Student: The target is a PPPDE putative peptidase domain-containing protein from Pentapetalae: MAQEGQKVSLHVYDLSQGLARQISSSFRGKPIEGVWHTGVVVYGNEYYFGGGVQLTPVGTAPYGTPLEVIDLGVTKVQKDEFESYLKKISPRYTQETYNIMKHNCNHFSNEVVQFLVGTTIPEYILNLPNEVANSPLAPFMMPLINNLEGTLREGGVPQVLQFLAPTGSSCSKGQPPESKTLQPVVDPQGNTRSVVQEEIAKEFAAIRAEGTIGPSEAATLAIKNVMQRYDFSNTT

The starting nanobody is: QLQLVESGGGLVQAGGSMRLSCAASGTILYYIMGWHRQAPGKQRELVAKIARDNTEYDDSVKGRFTISRDNTKNTVYLQMNSLKVEDTAVYYCAATELGGDDFAYWGQGTQVTVSS

In silico complex, binder last:
Amino acid sequence: MAQEGQKVSLHVYDLSQGLARQISSSFRGKPIEGVWHTGVVVYGNEYYFGGGVQLTPVGTAPYGTPLEVIDLGVTKVQKDEFESYLKKISPRYTQETYNIMKHNCNHFSNEVVQFLVGTTIPEYILNLPNEVANSPLAPFMMPLINNLEGTLREGGVPQVLQFLAPTGSSCSKGQPPESKTLQPVVDPQGNTRSVVQEEIAKEFAAIRAEGTIGPSEAATLAIKNVMQRYDFSNTT
Amino acid sequence: QLQLVESGGGLVQAGGSMRLSCAASGTILYYIMGWHRQAPGKQRELVAKIARDNTEYDDSVKGRFTISRDNTKNTVYLQMNSLKVEDTAVYYCAATELGGDDFAYWGQGTQVTVSS
Repeated sequence: MAQEGQKVSLHVYDLSQGLARQISSSFRGKPIEGVWHTGVVVYGNEYYFGGGVQLTPVGTAPYGTPLEVIDLGVTKVQKDEFESYLKKISPRYTQETYNIMKHNCNHFSNEVVQFLVGTTIPEYILNLPNEVANSPLAPFMMPLINNLEGTLREGGVPQVLQFLAPTGSSCSKGQPPESKTLQPVVDPQGNTRSVVQEEIAKEFAAIRAEGTIGPSEAATLAIKNVMQRYDFSNTT
Repeated sequence: QLQLVESGGGLVQAGGSMRLSCAASGTILYYIMGWHRQAPGKQRELVAKIARDNTEYDDSVKGRFTISRDNTKNTVYLQMNSLKVEDTAVYYCAATELGGDDFAYWGQGTQVTVSS
């Protein structure tokens, strides 16, 4: 009988792999718990928006293991009807329309869940852009967010620590005495790092060179050290 | 482009029942459908909405009003039972696309008057 439904689940991934919470918990106010990506699981597949509308067998999405799997209920929508709907909306969910603040993977998941079961995804996922925009960390996070958007727009998997790599060779040794034909640390075509990003990259490299701290801890410490230089409060 | 036409309003005595209908000019499958009302001198307020089989109601009408839809007729209904004088208003059918926050398509409205 056509009365049997299909379970609908939401796979929630933290693209920061815990780093967002580590960094933000060093400051007063509400921590940023993660950088959320979601996929909708139904009919044995996972559907998500990144590099267009994507479909993978469940458990094979490139974002690793979900931090959380949320039960969203049961749908009586048939797979063929759902796939017809995805064709209808796909022109609105392209690389060109991807916007990490206003039209991202979680907005796609929310629309798809409303089609399948008539509910929404959890508000904390949809509210992340507002949390970032209202965070005291926003001026330092926006360049990183822009790099993240570029990767997600094209369907890639962000590597959090790649944002900390120096553009020049730091194995030239934090070469303050660079060769006289100094190359810019930025590509003139598009990826201009802020002064703050370059300071974080230098601090990260220095911490990695000196300590036995793992990459994630070194990244957290580097960001904290640089931010204290710019926003030192007299908390003695 | 979705056009909405309400019908079924009129005069009814308190404690009575009434069913409103909203005919859509196209498929309602891709929309959140809702009923709003506006009493004289008051702001328009959401009464009920439906997406797929999920319904939500304003607290003032819970247990008395039922929203439903017939996707084959592209029609949304509001069954109103145990009507009160304070339910007197112009009732509007409205729609928004899935994923949307604000209702974008509106009918002309139908008057419901509940007399004591």

Tutor: Every structure and binding outcome here comes from computation rather than measurement.

Student: The first step is R to D at position 52, in CDR2, numbering sequentially along the chain. The arginine rests against target V77 and V117 and hydrogen-bonds to the F115 backbone. Is the variant a predicted improvement or a regression?

Tutor: A large regression. No convincing complex emerges. Aspartate is short and negatively charged, so it probably cannot replace arginine's reach or hydrogen-bond donation.

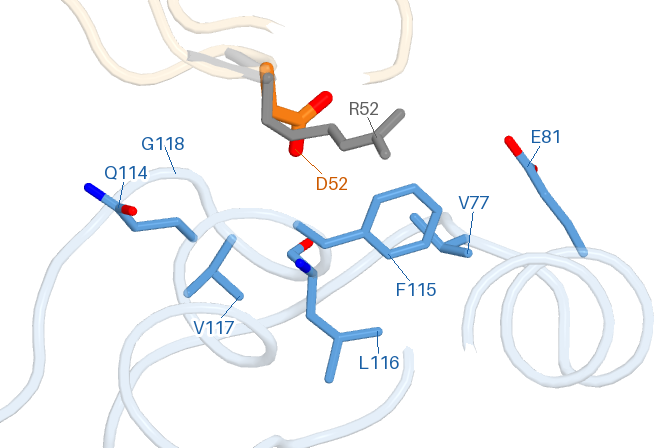
R to D at position 52 is overlaid on the parent pose near target V77, F115 and V117, with the old side chain gray, the new orange and target residues blue. The close-ups each come from a single predicted structure, whose polar contacts are dashed; some don't hold up in repeat predictions, and the text doesn't count them.

Student: So if I introduce R to Y at position 52, replacing that same arginine, does predicted binding go down?

Tutor: Yes, it drops sharply, with no reliable pose. Bulk and a hydroxyl apparently cannot substitute for arginine's flexible chain and charged tip.

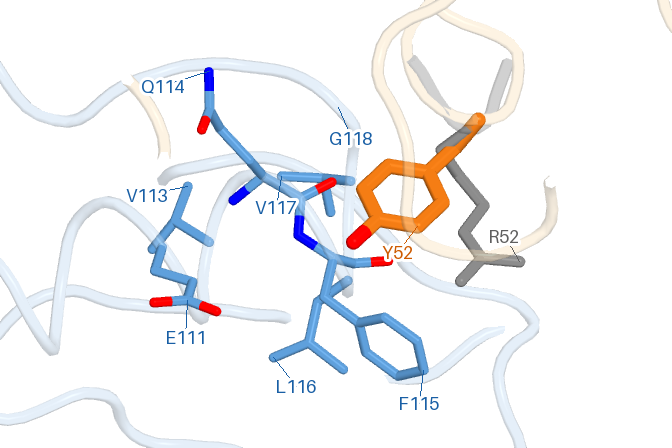
R to Y at position 52 is overlaid on the parent pose near target F115 and V117.

Student: Binder L29, in CDR1, only grazes target E81 and F115. Does L to Y at position 29 make a weaker or stronger partner?

Tutor: Apparently neither, by prediction. The tyrosine packs against target E81 and hydrogen-bonds to it, but the added contact brings no evident benefit. The starting design remains the parent sequence.

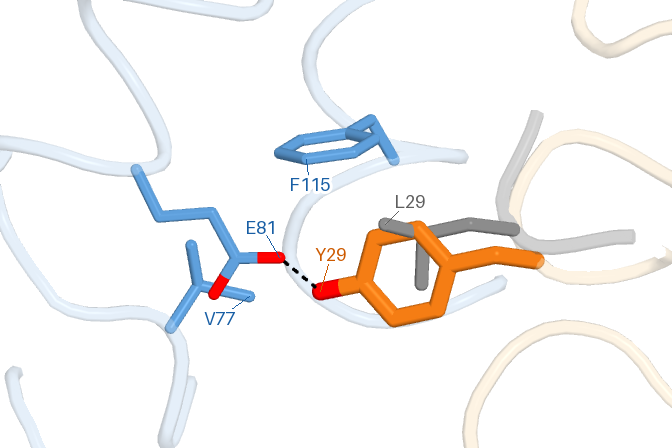
L to Y at position 29 is shown with target V77, E81 and F115.

Student: Take I to S at position 32 with L to I at position 98. Binder I32 brushes target Q114, while L98, in CDR3, lies against target Y85, Q114 and F115. Should this variant bind worse than the parent sequence?

Tutor: Yes, far worse in the prediction, with no credible placement. Lost hydrophobic bulk at 32 or altered shape at 98 could be responsible; this step cannot separate them.

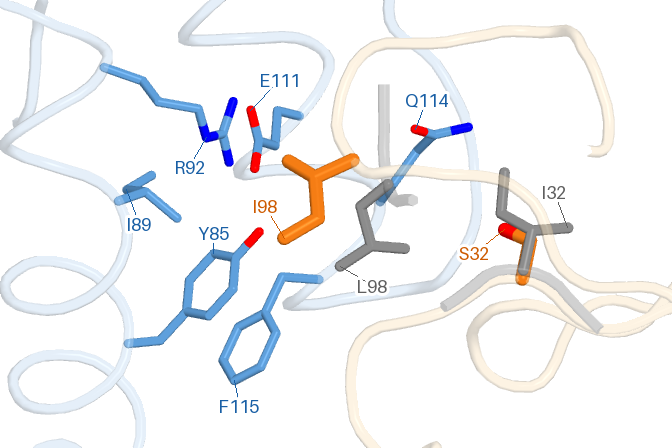
I to S at position 32 and L to I at position 98 are overlaid on the parent pose near target Y85, Q114 and F115.

Student: Binder A51 touches target G118. Does A to Y at position 51, together with L to Y at position 98, replacing that same leucine, reduce predicted binding?

Tutor: Yes, it reduces it greatly, and the pose is uncertain. Either ring might crowd the interface, but neither mutation can be singled out.

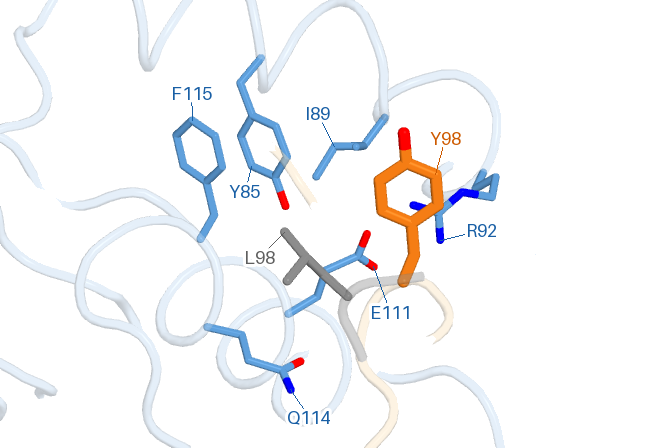
L to Y at position 98 is shown with target Y85, Q114 and F115.

Student: Is L to S at position 29, replacing the leucine that skims target E81 and F115, an improvement or a regression?

Tutor: A predicted improvement, and it becomes the parent sequence. Serine hardly touches those residues either, but binder I32 and A51 now pack against target Q114. A smaller side chain may let the neighboring loops settle differently.

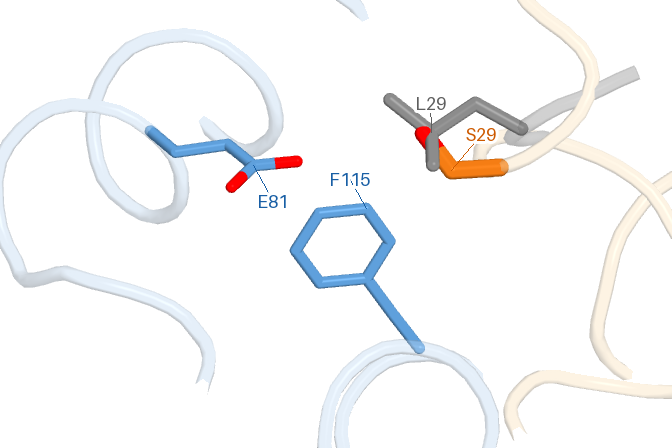
L to S at position 29 is shown with target E81 and F115.

Student: Alongside that lightly touching serine, binder R52 now contacts target V117 and bonds to the F115 backbone. If I introduce S to N at position 29 and R to F at position 52, does modelled binding go down?

Tutor: Yes, steeply, leaving no dependable pose. Phenylalanine's side chain cannot make that hydrogen bond, which fits the earlier losses at 52, though the asparagine may contribute.

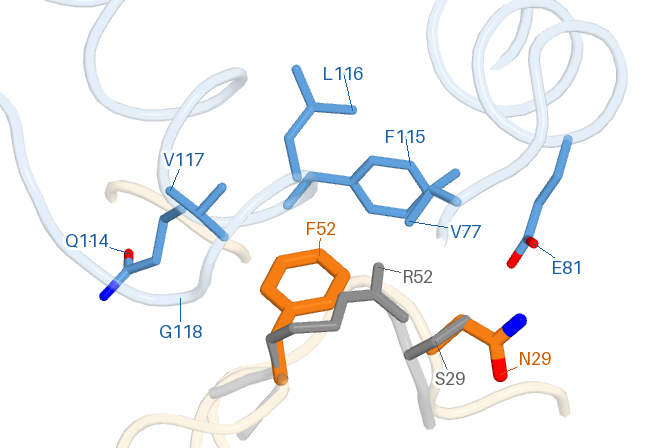
S to N at position 29 and R to F at position 52 are overlaid on the parent pose near target E81, F115 and V117.

Student: Binder Y30 sits against target Y85, K88 and F115, and binder I32 against target Q114. Do Y to I at position 30 and I to Y at position 32 make a weaker or stronger partner?

Tutor: Much weaker, the prediction suggests, with no trustworthy arrangement. The swap may remove useful aromatic packing at 30, overfill the space at 32, or both.

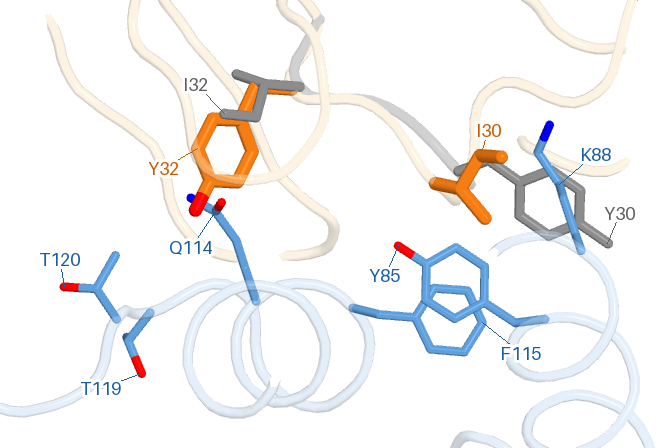
Y to I at position 30 and I to Y at position 32 are overlaid on the parent pose near target Y85, K88 and Q114.

Student: Consider R to N at position 52 with L to P at position 98. The arginine meets target F115 and V117, and the leucine target Y85, Q114 and F115. Should this bind worse than the parent sequence?

Tutor: Yes, it is expected to be far worse, and no clear complex forms. Asparagine may be too short, and proline may distort CDR3, but their effects are entangled.

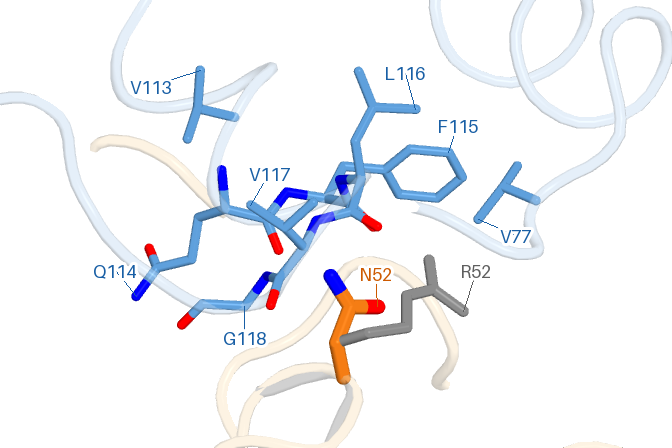
R to N at position 52 is overlaid on the parent pose near target F115 and V117.

Student: Binder A51 currently leans on target Q114. Does A to V at position 51 reduce binding?

Tutor: No, it increases predicted binding, and the mutation is carried forward. Valine touches both target Q114 and G118, plausibly filling a small gap. Binder N54 gains a hydrogen bond to the target V117 backbone and binder L98 reaches target E111, although binder I32 loses its packing against target Q114.

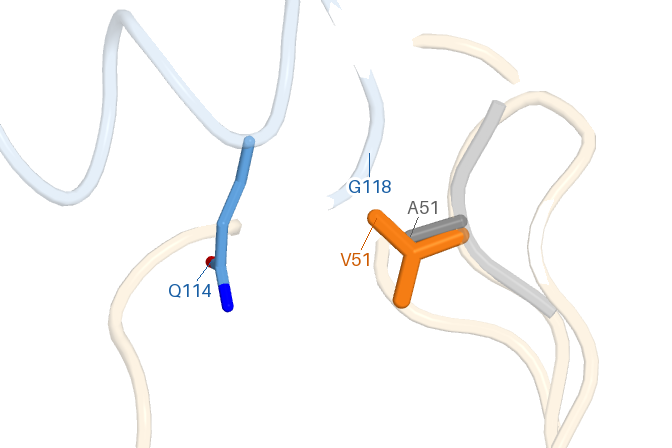
A to V at position 51 is shown with target Q114 and G118.

Student: The next step pairs T to V at position 96 with A to S at position 104. Neither CDR3 residue consistently touches the target. Is that an improvement or a regression?

Tutor: A computed improvement, so both join the parent sequence. Neither new residue makes steady contact, and binder L98 loses its packing against target Y85. The contacts do not explain the gain, and neither mutation can be credited alone.

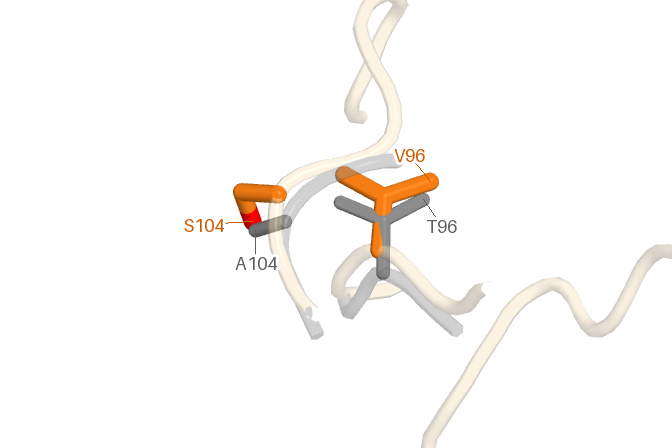
T to V at position 96 and A to S at position 104 are shown with no target residue close enough to draw.

Student: Binder D101 also lacks a lasting target contact. If I introduce D to S at position 101, does predicted binding go down?

Tutor: No, it holds about steady, and the parent sequence stays. Serine makes no regular contact either, suggesting that this charge matters little to the interface.

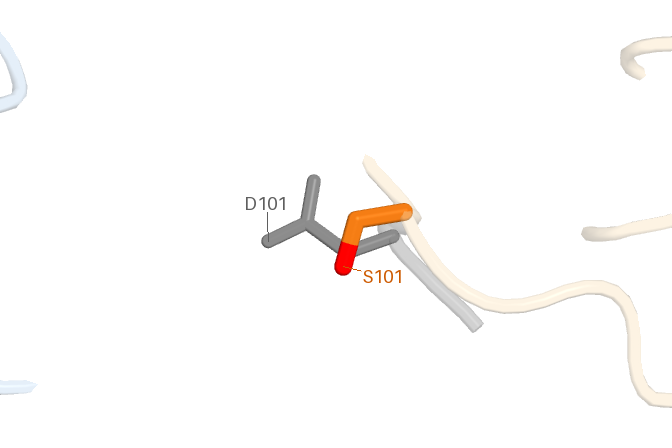
D to S at position 101 is shown with no target residue close enough to draw.

Student: Binder L98 now rests on target E111, Q114 and F115. Does L to T at position 98 make a weaker or stronger partner?

Tutor: Stronger, it appears from the prediction, and the mutation is kept. Threonine preserves that packing and adds hydrogen bonds to target Y85 and the E111 backbone. Its hydroxyl probably satisfies polar groups that leucine cannot. Binder I32 also regains target Q114, and binder R52 adds packing against target L116 and G118.

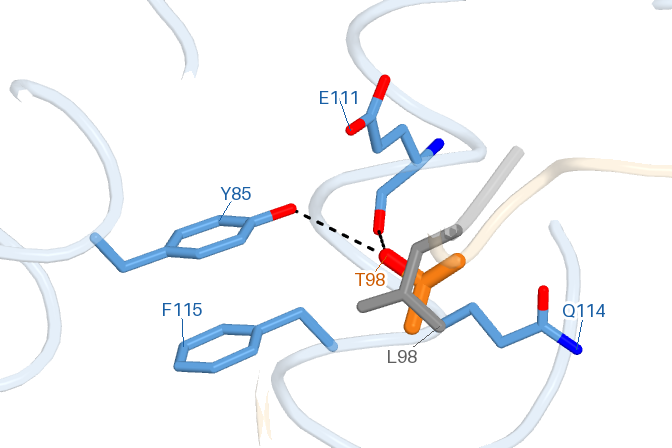
L to T at position 98 is shown with target Y85, E111, Q114 and F115.

Student: Binder V51 contacts target Q114 and G118. With V to G at position 51, should the variant bind worse than the parent sequence?

Tutor: Yes, far worse by prediction, with no reliable pose. Glycine removes the side chain and may loosen CDR2, consistent with valine outperforming alanine here.

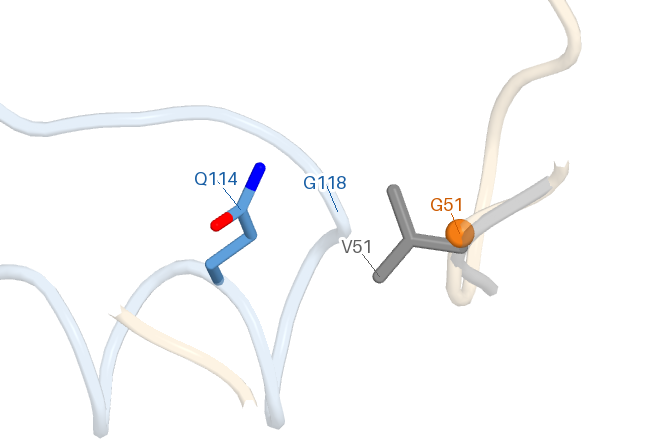
V to G at position 51 is overlaid on the parent pose near target Q114 and G118.

Student: Binder I32 again lies against target Q114. Does I to S at position 32, by itself, reduce predicted binding?

Tutor: Yes, severely, and no convincing complex remains. Here the mutation is isolated, suggesting that isoleucine's hydrophobic bulk supports the contact or the binder's own loop structure.

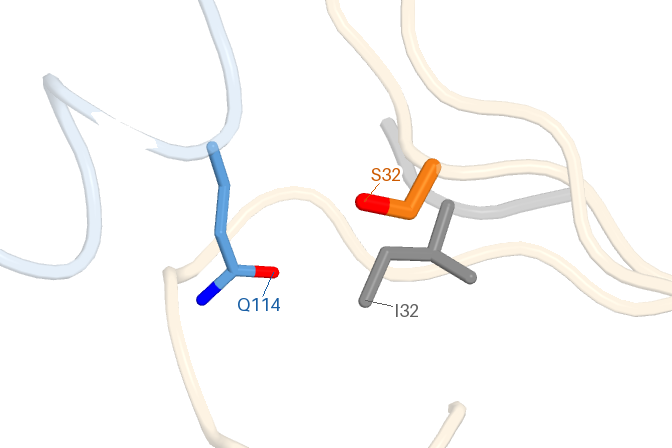
I to S at position 32 is shown with target Q114.

Student: Which design is best overall?

Tutor: The one combining L to S at position 29, A to V at position 51, T to V at position 96, L to T at position 98 and A to S at position 104. It has a confidently modelled interface and is predicted to bind far better than the start: QLQLVESGGGLVQAGGSMRLSCAASGTISYYIMGWHRQAPGKQRELVAKIVRDNTEYDDSVKGRFTISRDNTKNTVYLQMNSLKVEDTAVYYCAAVETGGDDFSYWGQGTQVTVSS

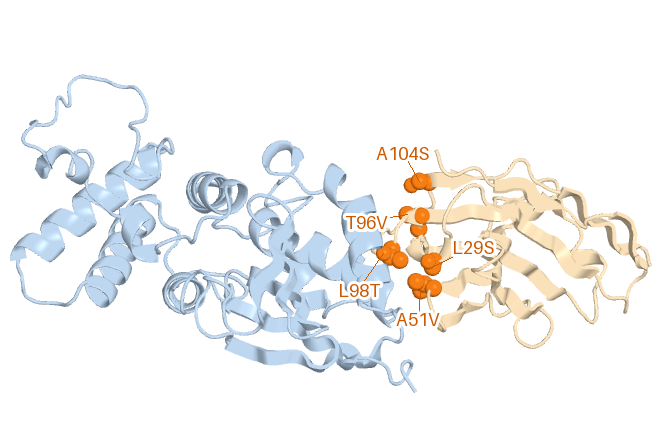
The whole final complex shows the target in pale blue, the binder in pale orange and side chains differing from the start as orange spheres.

Student: What does this target want from a binder?

Tutor: The predictions favor covering the target's helical residues Y85, K88, E111 and Q114 through V117, plus loop residue G118, with close packing and hydrogen bonds, especially to backbone.

On the binder, they favor arginine at 52, reaching the target F115 backbone, and threonine at 98, combining packing with a hydroxyl. Moderate hydrophobic side chains, I32 and V51, suit the area around target Q114. Binder Y30 supplies aromatic packing, while N54 and G99 hydrogen-bond to target G118 and Q114 respectively, though none of these is tested alone. Small serine is favored at 29, and V96 with S104 helps for unclear reasons.

The predictions argue against replacing binder R52, or shrinking 32 to serine or 51 to glycine. Tyrosine at 32 or 51, isoleucine at 30, and isoleucine, tyrosine or proline at 98 also warrant caution, although that evidence comes only from paired mutations.